Researcher: The target is a HAD hydrolase-like protein from Bacillus: MKQYVIFDFDGTLADSQEVAVQSINQLAGKYGFPQVDREGFSKVMKDSATLEDFSLIANEFYSLYKESLNQIRLFDGMKDVLLQLHEQGYGIAVISSNEESNIRAYFATQGLEFITDIYTSSNLFGKDEMLNQFSDKYKVAKNDLLYVGDEVRDIQACHRCGVSVVWVPWGYAEEGHIRPEKPTYKAKTPADILMYAKQMTSNVKA

The starting binder is a nanobody: QVQLQESGGGLVQAGGSLRLSCAASGSDTPFFFMGWYRQAPGKQREFVAISLGKKSDYAGSVKGRFTISRDNAKNTVYLQMNSLEPEDTAVYYCNVFDLYGSYWGQGTQVTVSA

Predicted starting complex, target first:
């Protein structure tokens, strides 16, 4: 049975907000734009209408981020979720705006290199288009995909392409912004992701 | 309530210049990204230029001809458009970001005659 659980990286798997804020504030000093705190970073840099706005500084940002990978931890419980999904025979993938090399390097430090399906924004379609391409490439029905993310954009993309989405509250988006988007599921704890994965339909119709 | 006041559009002959202005007000926090987009008749809105502090970038079609600048004391972003071509004819929209959201101006028409 080929069912996949697909994760965002930052704010879903990786508790990277402190490193991200440090990285952007180094650039704020360099380029003379305002400093941000954790909340401000989430609102200004992650909620922007397009990731092209970040393209202005993205290469420098992710280079600074890479220098601090050793300060980043998985959110409590998420490593166990990934290991259990793997043991239970689920496919695991990552779709992220981060750089592929950062994610692969991080997974190597965490004993998670068995996760090989990593797709980043440099492959350059919106998440809905990336999910469609994933479904076509692996011959997996949309009902056999579950997306796990933390931001409004994740939920909107999943709705556009017919993929169920789990919203995680430990990430960077505020619930007030998420609630109107009506995520398919909300994870109260990381373990809920396992429960929702088991609820996927495996009926692949022709 | 963030308000944007765009100005500086109009009719100009090819090879000419215009300077667009967009003054932003009504935010309790600094503006971060300030930029310009344009939409020609029958086409989708496209990126023109963006500024974040002293860092800026441009669409390939306008590099070398257009210059974005800003005056943070006035919360105003400018677009200096030189060597204008008929293909630059469009409605130009100001786009700014503060801590709480992204805001768009109503647009200003730029028409470049041959």
């Amino acid at each position: 049975m080929k069912q996949y659980v697909i994760f965002d990286f930052d704010g879903t798997l990786a508790d990277s907000q402190e490193v991200a804020v440090q990285s952007i504030n180094q650039l704020a000093g360099k380029y003379g734009f305002p400093q941000v705190d954790r909340e401000g970073f989430s609102k200004v840099m992650k909620d922007s209408a397009t990731l092209e706005d970040f393209s202005l500084i993205a290469n420098e940002f992710y280079s600074l981020y890479k220098e601090s990978l050793n300060q980043i931890r998985l959110f409590d419980g998420m490593k166990d979720v990934l290991l259990q999904l793997h043991e239970q025979g689920y496919g695991i993938a990552v779709i992220s705006s981060n750089e592929e090399s950062n994610i692969r390097a991080y997974f190597a430090t965490q004993g998670l290199e068995f996760i090989t399906d990593i797709y980043t924004s440099s492959n350059l379609f919106g998440k809905d288009e990336m999910l469609n391409q994933f479904s076509d490439k692996y011959k997996v029905a949309k009902n056999d995909l579950l997306y796990v993310g933390d931001e409004v954009r994740d939920i909107q993309a999943c709705h556009r392409c017919g993929v169920s989405v789990v919203w995680v509250p430990w990430g960077y988006a505020e619930e007030g912004h998420i609630r109107p988007e009506k995520p398919t599921y909300k994870a109260k704890t990381p373990a809920d992701i396992l429960m929702y994965a088991k609820q996927m339909t495996s009926n692949v119709k022709a | 309530q963030v308000q944007l006041q765009e100005s500086g559009g109009g009719l100009v002959q090819a090879g000419g210049s215009l300077r667009l202005s967009c003054a932003a007000s009504g935010s309790d926090t600094p503006f971060f990204f300030m930029g310009w987009y344009r939409q020609a008749p029958g086409k989708q809105r496209e990126f023109v230029a963006i500024s974040l502090g002293k860092k800026s970038d441009y669409a390939g079609s306008v590099k070398g001809r257009f210059t974005i600048s800003r005056d943070n004391a006035k919360n105003t972003v400018y677009l200096q458009m030189n060597s204008l071509e008929p293909e630059d004819t469009a409605v130009y929209y100001c786009n700014v970001f503060d801590l709480y959201g992204s805001y768009w101006g109503q647009g200003t028409q730029v028409t470049v005659s041959a």

Numbering each chain sequentially, how does it sit?

Modeller: Every structure and binding outcome here is a computed prediction, not a measurement. In CDR1, Pro30 and Phe32 rest on the target's loop around Pro34, while Phe33 meets target Asp53, which also hydrogen-bonds to framework Tyr37. CDR2 lies against target Tyr31, Phe33 and the helix from Asp53 to Glu60. In CDR3, Phe97 and Leu99 touch target Ser48 and Gly40, respectively.

Researcher: Binder Phe32 sits against target Pro34, Val36 and Val44. Is predicted binding gained or reduced with p.Phe32Glu?

Modeller: Sharply reduced, with no reliable pose. A carboxylate is probably costly to bury among those nonpolar side chains.

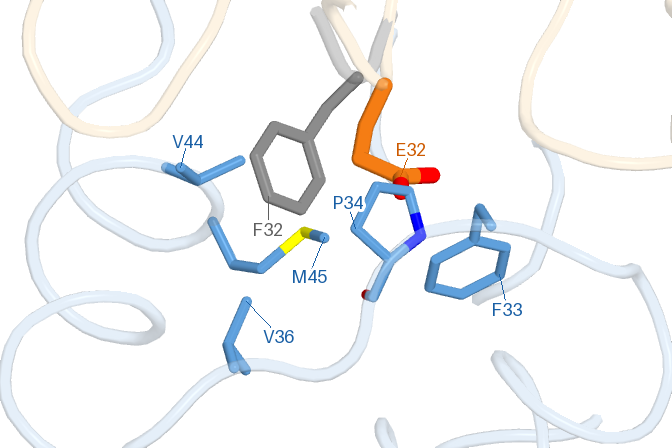
p.Phe32Glu overlaid on the earlier pose near target Pro34, Val36 and Val44, with the old side chain gray, the new one orange and target residues blue. In every panel, a dashed line is a polar contact in that particular model; some don't hold up in repeat predictions, and the text doesn't count them.

Researcher: Binder Leu99 rests on target Gly40. If p.Leu99Gly were the only difference from the working design, would predicted binding remain the same?

Modeller: Yes, roughly, so Leu99 stays. Glycine only grazes target Gly40 and Lys43, while binder Lys55, Asp57 and Phe97 pick up target Ile57, Leu56 and Thr50, respectively. Those contacts may offset the lost side chain.

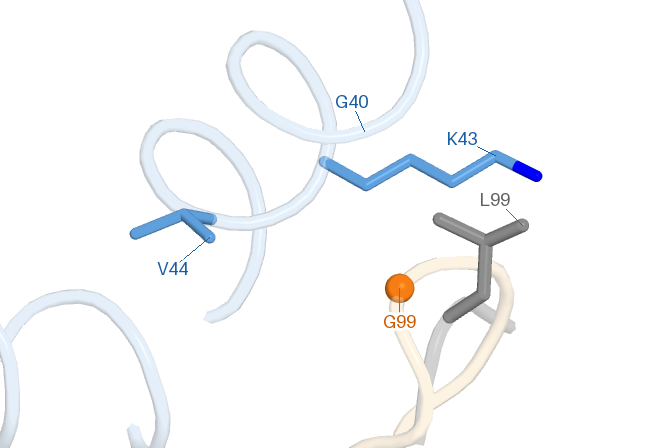
p.Leu99Gly beside target Gly40, Lys43 and Val44.

Researcher: Gly53 in CDR2 skims target Tyr31, Gly32 and Phe33. Is p.Gly53Arg a predicted improvement or a regression?

Modeller: A large regression, and the model cannot place the binder with confidence. There may be too little room against that target segment for a long, charged side chain.

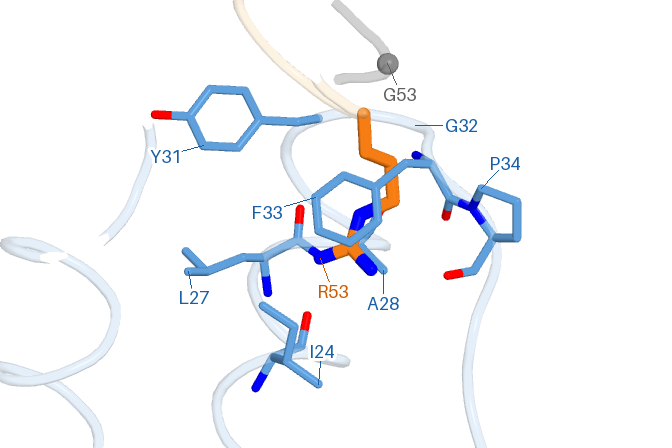
p.Gly53Arg overlaid on the earlier pose near target Tyr31, Gly32 and Phe33.

Researcher: Back to the binder ring that covers target Pro34, Val36 and Val44. Which is predicted to bind more tightly, the p.Phe32Val variant or the working design?

Modeller: The working design. The variant has no dependable pose. Valine is hydrophobic, but probably too short to span the patch.

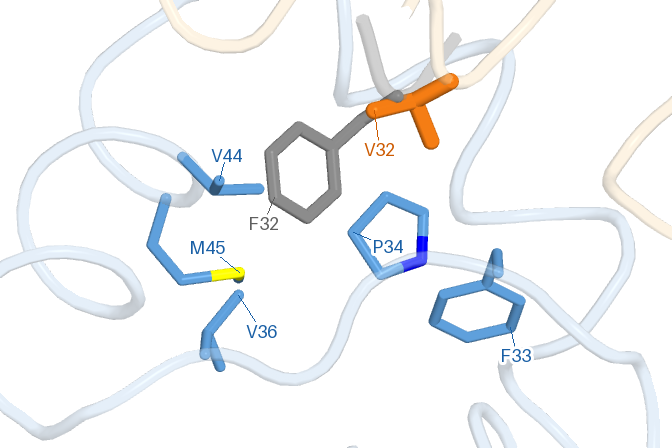
p.Phe32Val near target Pro34, Val36 and Val44.

Researcher: Binder Lys55 lies along target Tyr31 and Leu56 and forms a salt bridge with Glu60. Would p.Lys55Met be expected to mature affinity?

Modeller: No, predicted affinity erodes, and the pose becomes uncertain. Methionine keeps a long, flexible chain but has no charge, which suggests the salt bridge matters.

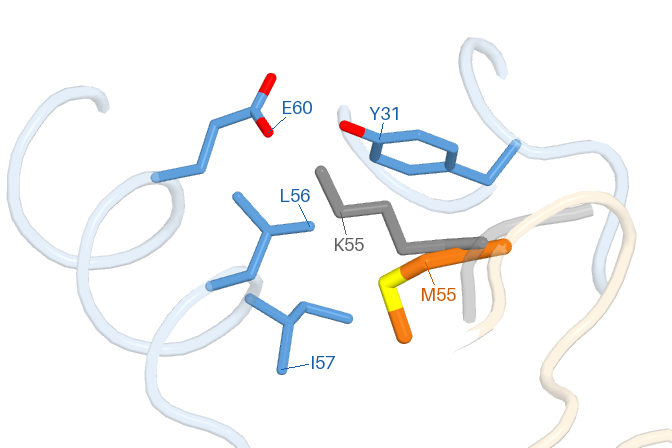
p.Lys55Met near target Tyr31, Leu56 and Glu60.

Researcher: And p.Lys55Trp, replacing the same partner of target Glu60: weaker or stronger in the model?

Modeller: Much weaker, with no trustworthy pose. Tryptophan cannot make the salt bridge either, and its rigid bulk may fit poorly between target Tyr31 and Leu56.

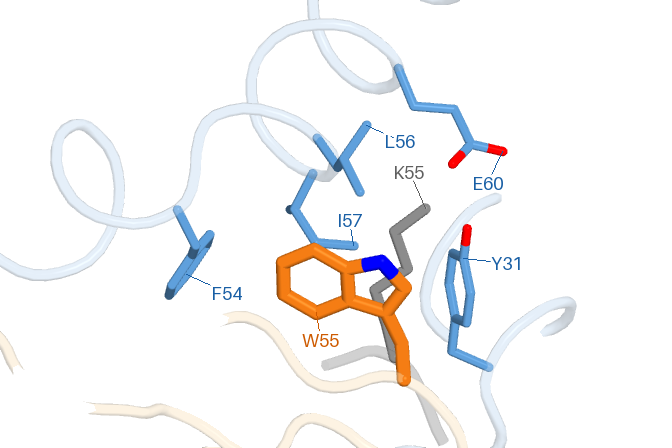
p.Lys55Trp near target Tyr31, Leu56, Ile57 and Glu60.

Researcher: Does p.Gly53Leu, where the binder brushes target Tyr31 through Phe33, gain or reduce predicted binding?

Modeller: It greatly reduces it, and no convincing pose emerges. Since an uncharged side chain fares badly too, the likely issue is space, or a backbone shape that favors glycine.

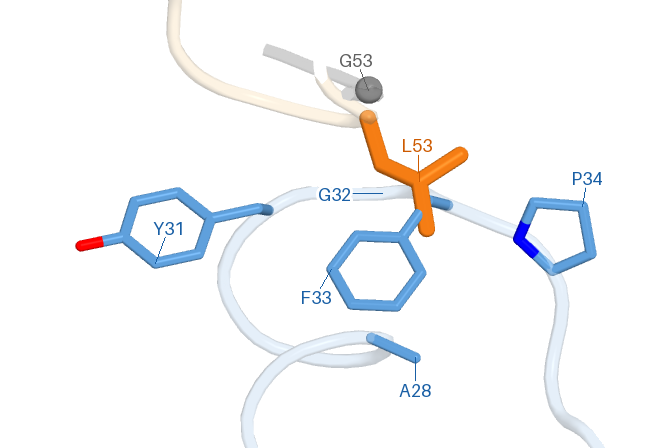
p.Gly53Leu overlaid on the earlier pose near target Tyr31, Gly32 and Phe33.

Researcher: With p.Leu99Ala alone, shortening the binder side chain over target Gly40, would predicted binding hold steady?

Modeller: No, it would decrease, and the placement is unreliable. Lost packing is not a sufficient explanation, because glycine removes more and is tolerated. The contacts leave this unexplained.

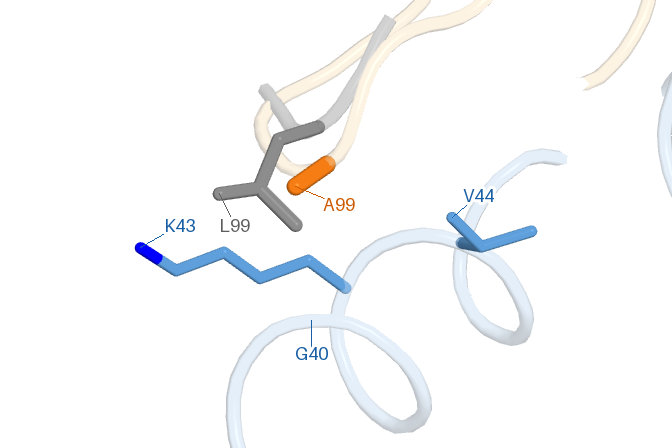
p.Leu99Ala beside target Gly40, Lys43 and Val44.

Researcher: p.Phe32Tyr adds a hydroxyl to the binder ring on target Pro34, Val36 and Val44. A predicted improvement or a regression?

Modeller: An improvement, and it becomes the working design. Tyr32 keeps those contacts, adds target Phe33 and hydrogen-bonds to the backbone of target Gln35. Elsewhere, binder Phe33 gains target Leu56, while binder Ile50 leaves target Asp53. The likely benefit is a polar anchor added without sacrificing aromatic packing.

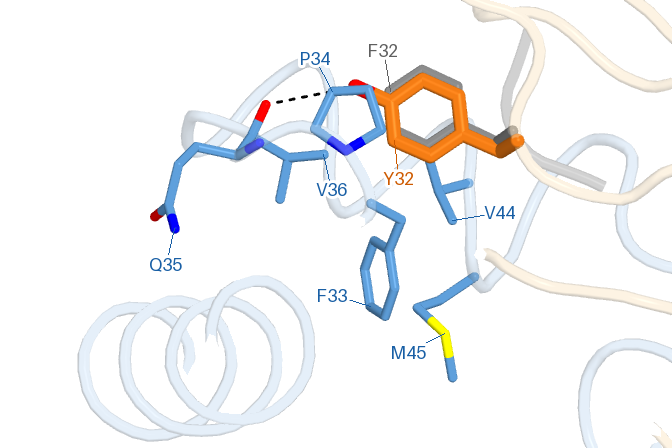
p.Phe32Tyr among target Phe33, Pro34, Gln35, Val36 and Val44.

Researcher: Binder Leu99 still rests on target Gly40. Compare p.Leu99Trp with the new working design: which has the tighter predicted binding?

Modeller: The working design does. Trp99 reaches target Val36 and Val44 as well as Gly40, and binder Ile50 regains target Asp53. The contacts do not account for the loss, so broader contact alone is a poor guide here.

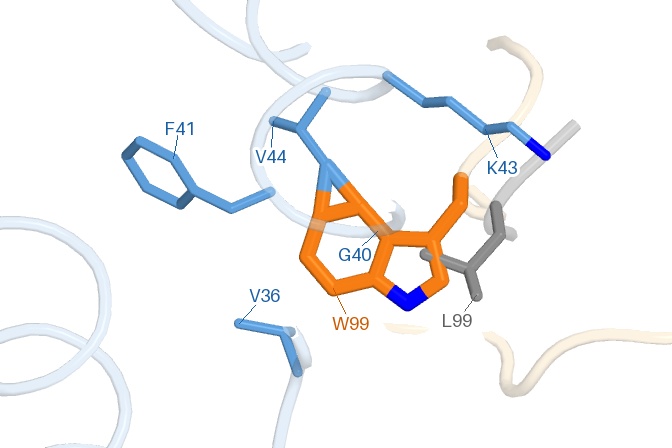
p.Leu99Trp near target Val36, Gly40 and Val44.

Researcher: Binder Tyr32 covers target Phe33, Pro34, Val36 and Val44 and bonds to the Gln35 backbone. Is p.Tyr32Leu predicted to be affinity-maturing?

Modeller: No, modelled affinity falls steeply. Leucine keeps only Pro34, and binder Leu99 loses target Gly40, although Ile50 recovers target Asp53. As with valine, an aliphatic side chain seems a poor substitute for the broad ring, and it offers no hydroxyl.

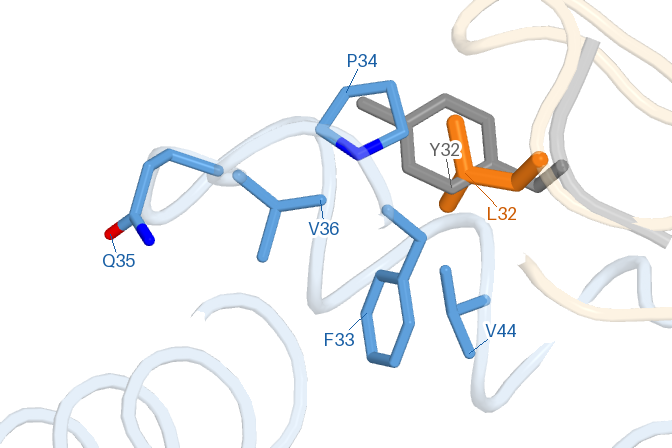
p.Tyr32Leu near target Phe33, Pro34, Gln35, Val36 and Val44.

Researcher: Tyr100 in CDR3 makes only glancing contact with target Lys43. Weaker or stronger predicted binding with p.Tyr100Trp?

Modeller: Far weaker, without a settled pose. So light a contact hardly explains that. The larger ring might disturb the shape of CDR3.

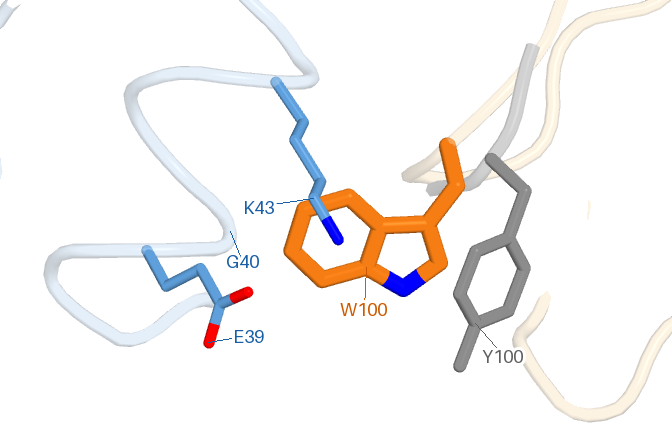
p.Tyr100Trp overlaid on the earlier pose near target Glu39, Gly40 and Lys43.

Researcher: The binder's Phe33 lies against target Asp53 and Leu56. Is modelled binding gained or reduced with p.Phe33Tyr?

Modeller: Heavily reduced, and the pose is no longer credible. The hydroxyl may be crowded or buried without a suitable partner. The addition that helps at binder position 32 does not transfer to its neighbor.

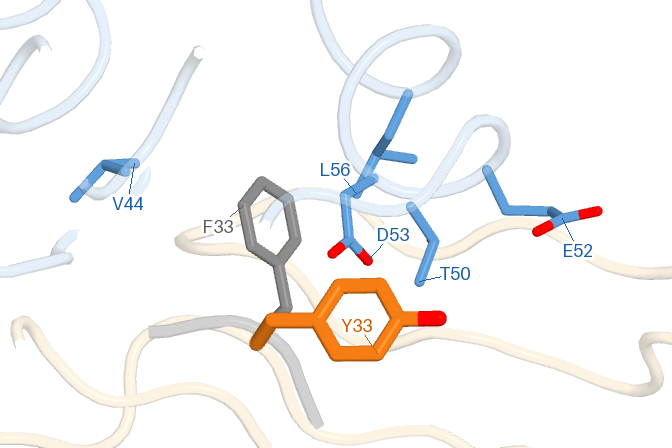
p.Phe33Tyr overlaid on the earlier pose near target Val44, Glu52, Asp53 and Leu56.

Researcher: Binder Phe97 leans on target Ser48. If p.Phe97Val were the only change, would predicted binding stay the same?

Modeller: No, it would increase, so it joins Tyr32 in the working design. Val97 still touches Ser48. Binder Phe33 trades target Leu56 for Met45 and Ala49, and binder Ile50 returns to target Asp53. The smaller side chain probably lets the neighboring ring settle into a better position.

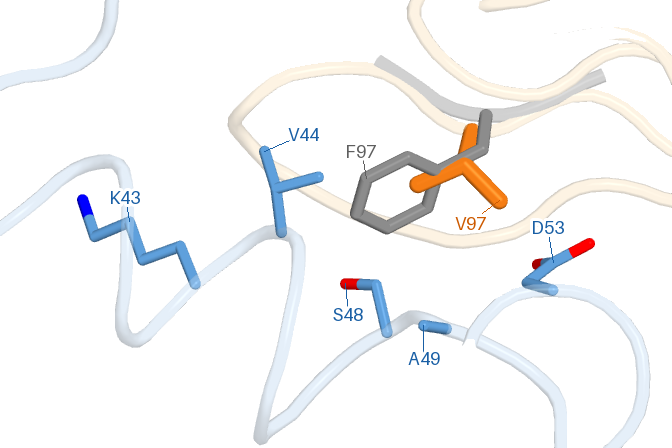
p.Phe97Val near target Val44, Ser48, Ala49 and Asp53.

Researcher: Binder Asp57 just brushes target Leu56. Does the model make p.Asp57Phe an improvement or a regression?

Modeller: A major regression. Phe57 packs against target Leu56 and Ile57, and binder Phe47 also reaches Leu56. But binder Phe33 loses target Val44, and the working design's hydrogen bonds from Tyr37 to target Glu52 and from Lys55 to target Tyr31 disappear. The new packing may pull the binder away from more valuable contacts.

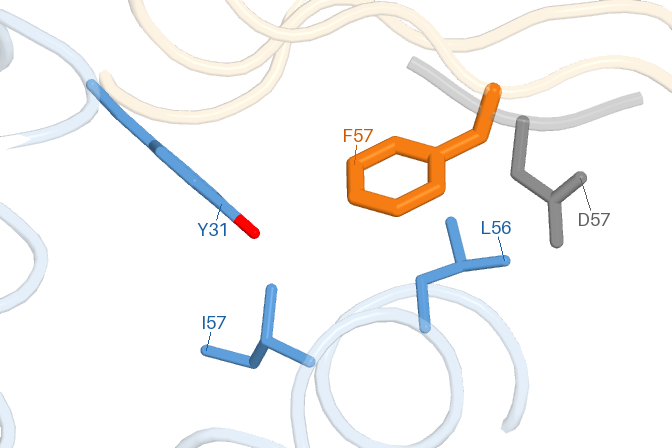
p.Asp57Phe near target Tyr31, Leu56 and Ile57.

Researcher: Gly101 in CDR3 lightly touches target Ser48. Which should bind more tightly in the model, p.Gly101His or the working design?

Modeller: The working design. His101 finds no lasting target contact. Binder Phe33 and Leu52 gain target Phe54, and Asp57 gains target Leu56, but Tyr32 and Phe33 both lose target Val44, and Phe33 also loses Met45. Replacing glycine may reshape the loop and tilt the binder off that hydrophobic patch.

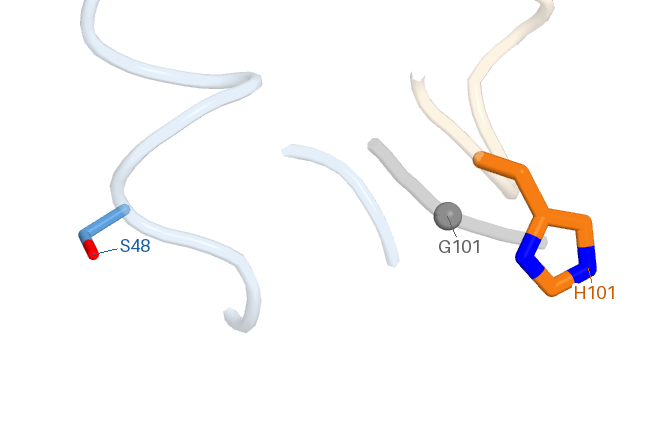
p.Gly101His near target Ser48.

Researcher: Binder Leu52 sits on the target's Phe33. Would p.Leu52Arg count as maturing predicted affinity?

Modeller: No, it erodes it severely and leaves no well-defined pose. Arginine presumably puts a long, charged group where compact nonpolar packing fits better.

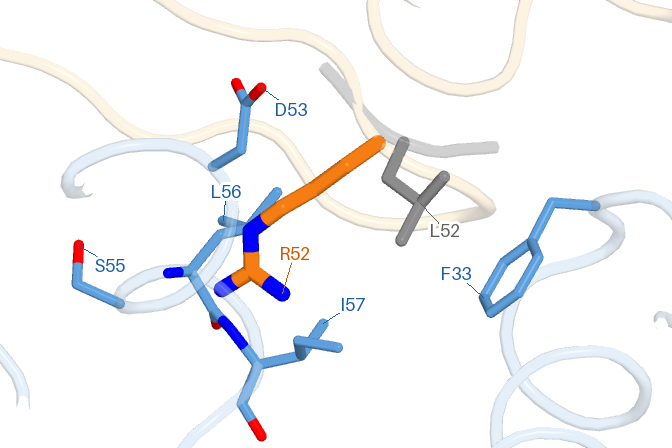
p.Leu52Arg overlaid on the earlier pose near target Phe33, Leu56 and Ile57.

Researcher: p.Tyr32His swaps the binder ring that covers the target's Pro34 patch and bonds to the Gln35 backbone. Weaker or stronger, as predicted?

Modeller: Much weaker, with the placement unresolved. Histidine is aromatic and can hydrogen-bond, but it is smaller and more polar, so it probably neither covers the patch nor reaches that backbone.

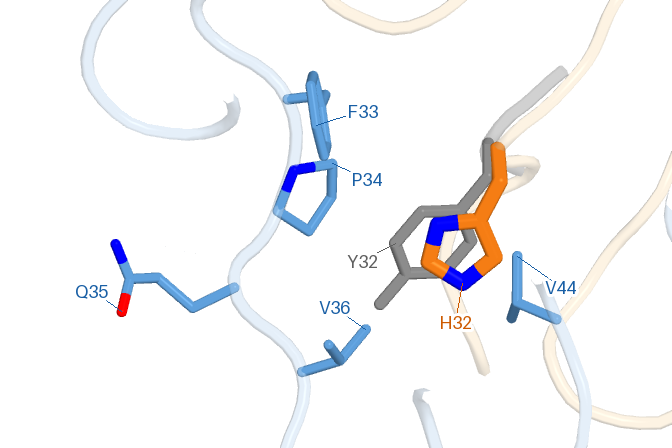
p.Tyr32His overlaid on the earlier pose near target Pro34, Gln35, Val36 and Val44.

Researcher: Which design comes out best overall?

Modeller: The one carrying p.Phe32Tyr + p.Phe97Val. Its predicted binding is far better than the starting design's, though confidence in the modelled interface is only moderate. Its sequence is: QVQLQESGGGLVQAGGSLRLSCAASGSDTPFYFMGWYRQAPGKQREFVAISLGKKSDYAGSVKGRFTISRDNAKNTVYLQMNSLEPEDTAVYYCNVVDLYGSYWGQGTQVTVSA

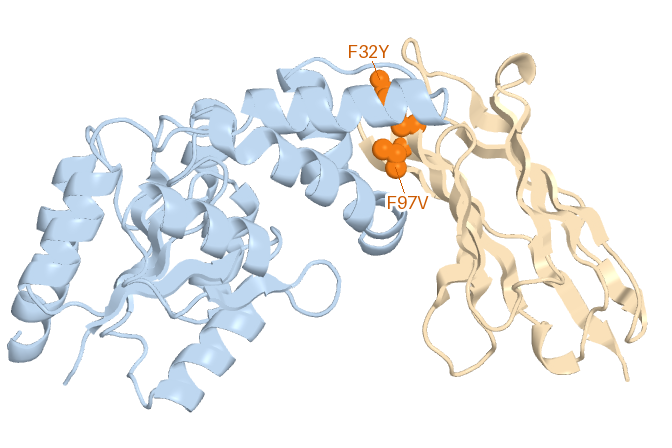
The whole final complex, with the target pale blue, the binder pale orange and the side chains that differ from the start as orange spheres.

Researcher: What does this target want from a binder?

Modeller: The predictions favor a large aromatic ring at binder position 32, ideally tyrosine, covering target Phe33, Pro34, Val36 and Val44 and bonding to the Gln35 backbone. Beside it they favor phenylalanine at 33, against target Val44, Met45, Ala49 and Asp53, with compact valine at 97 on target Ser48.

In CDR2 they favor nonpolar Leu52 on target Phe33, glycine at 53, and positively charged Lys55 paired with target Glu60. The model also has binder Lys54 bonding backbone to backbone with target Tyr31, and Tyr37 bonding to target Thr50 and Glu52, though no variant tests those positions.

They disfavor charge on the hydrophobic contacts, smaller side chains at binder position 32, a hydroxyl on the ring at 33, and loss of the charge at 55. They also disfavor added bulk at 53, 57, 99, 100 and 101: a light contact need not mean spare room, and new packing can come with a weaker predicted interface.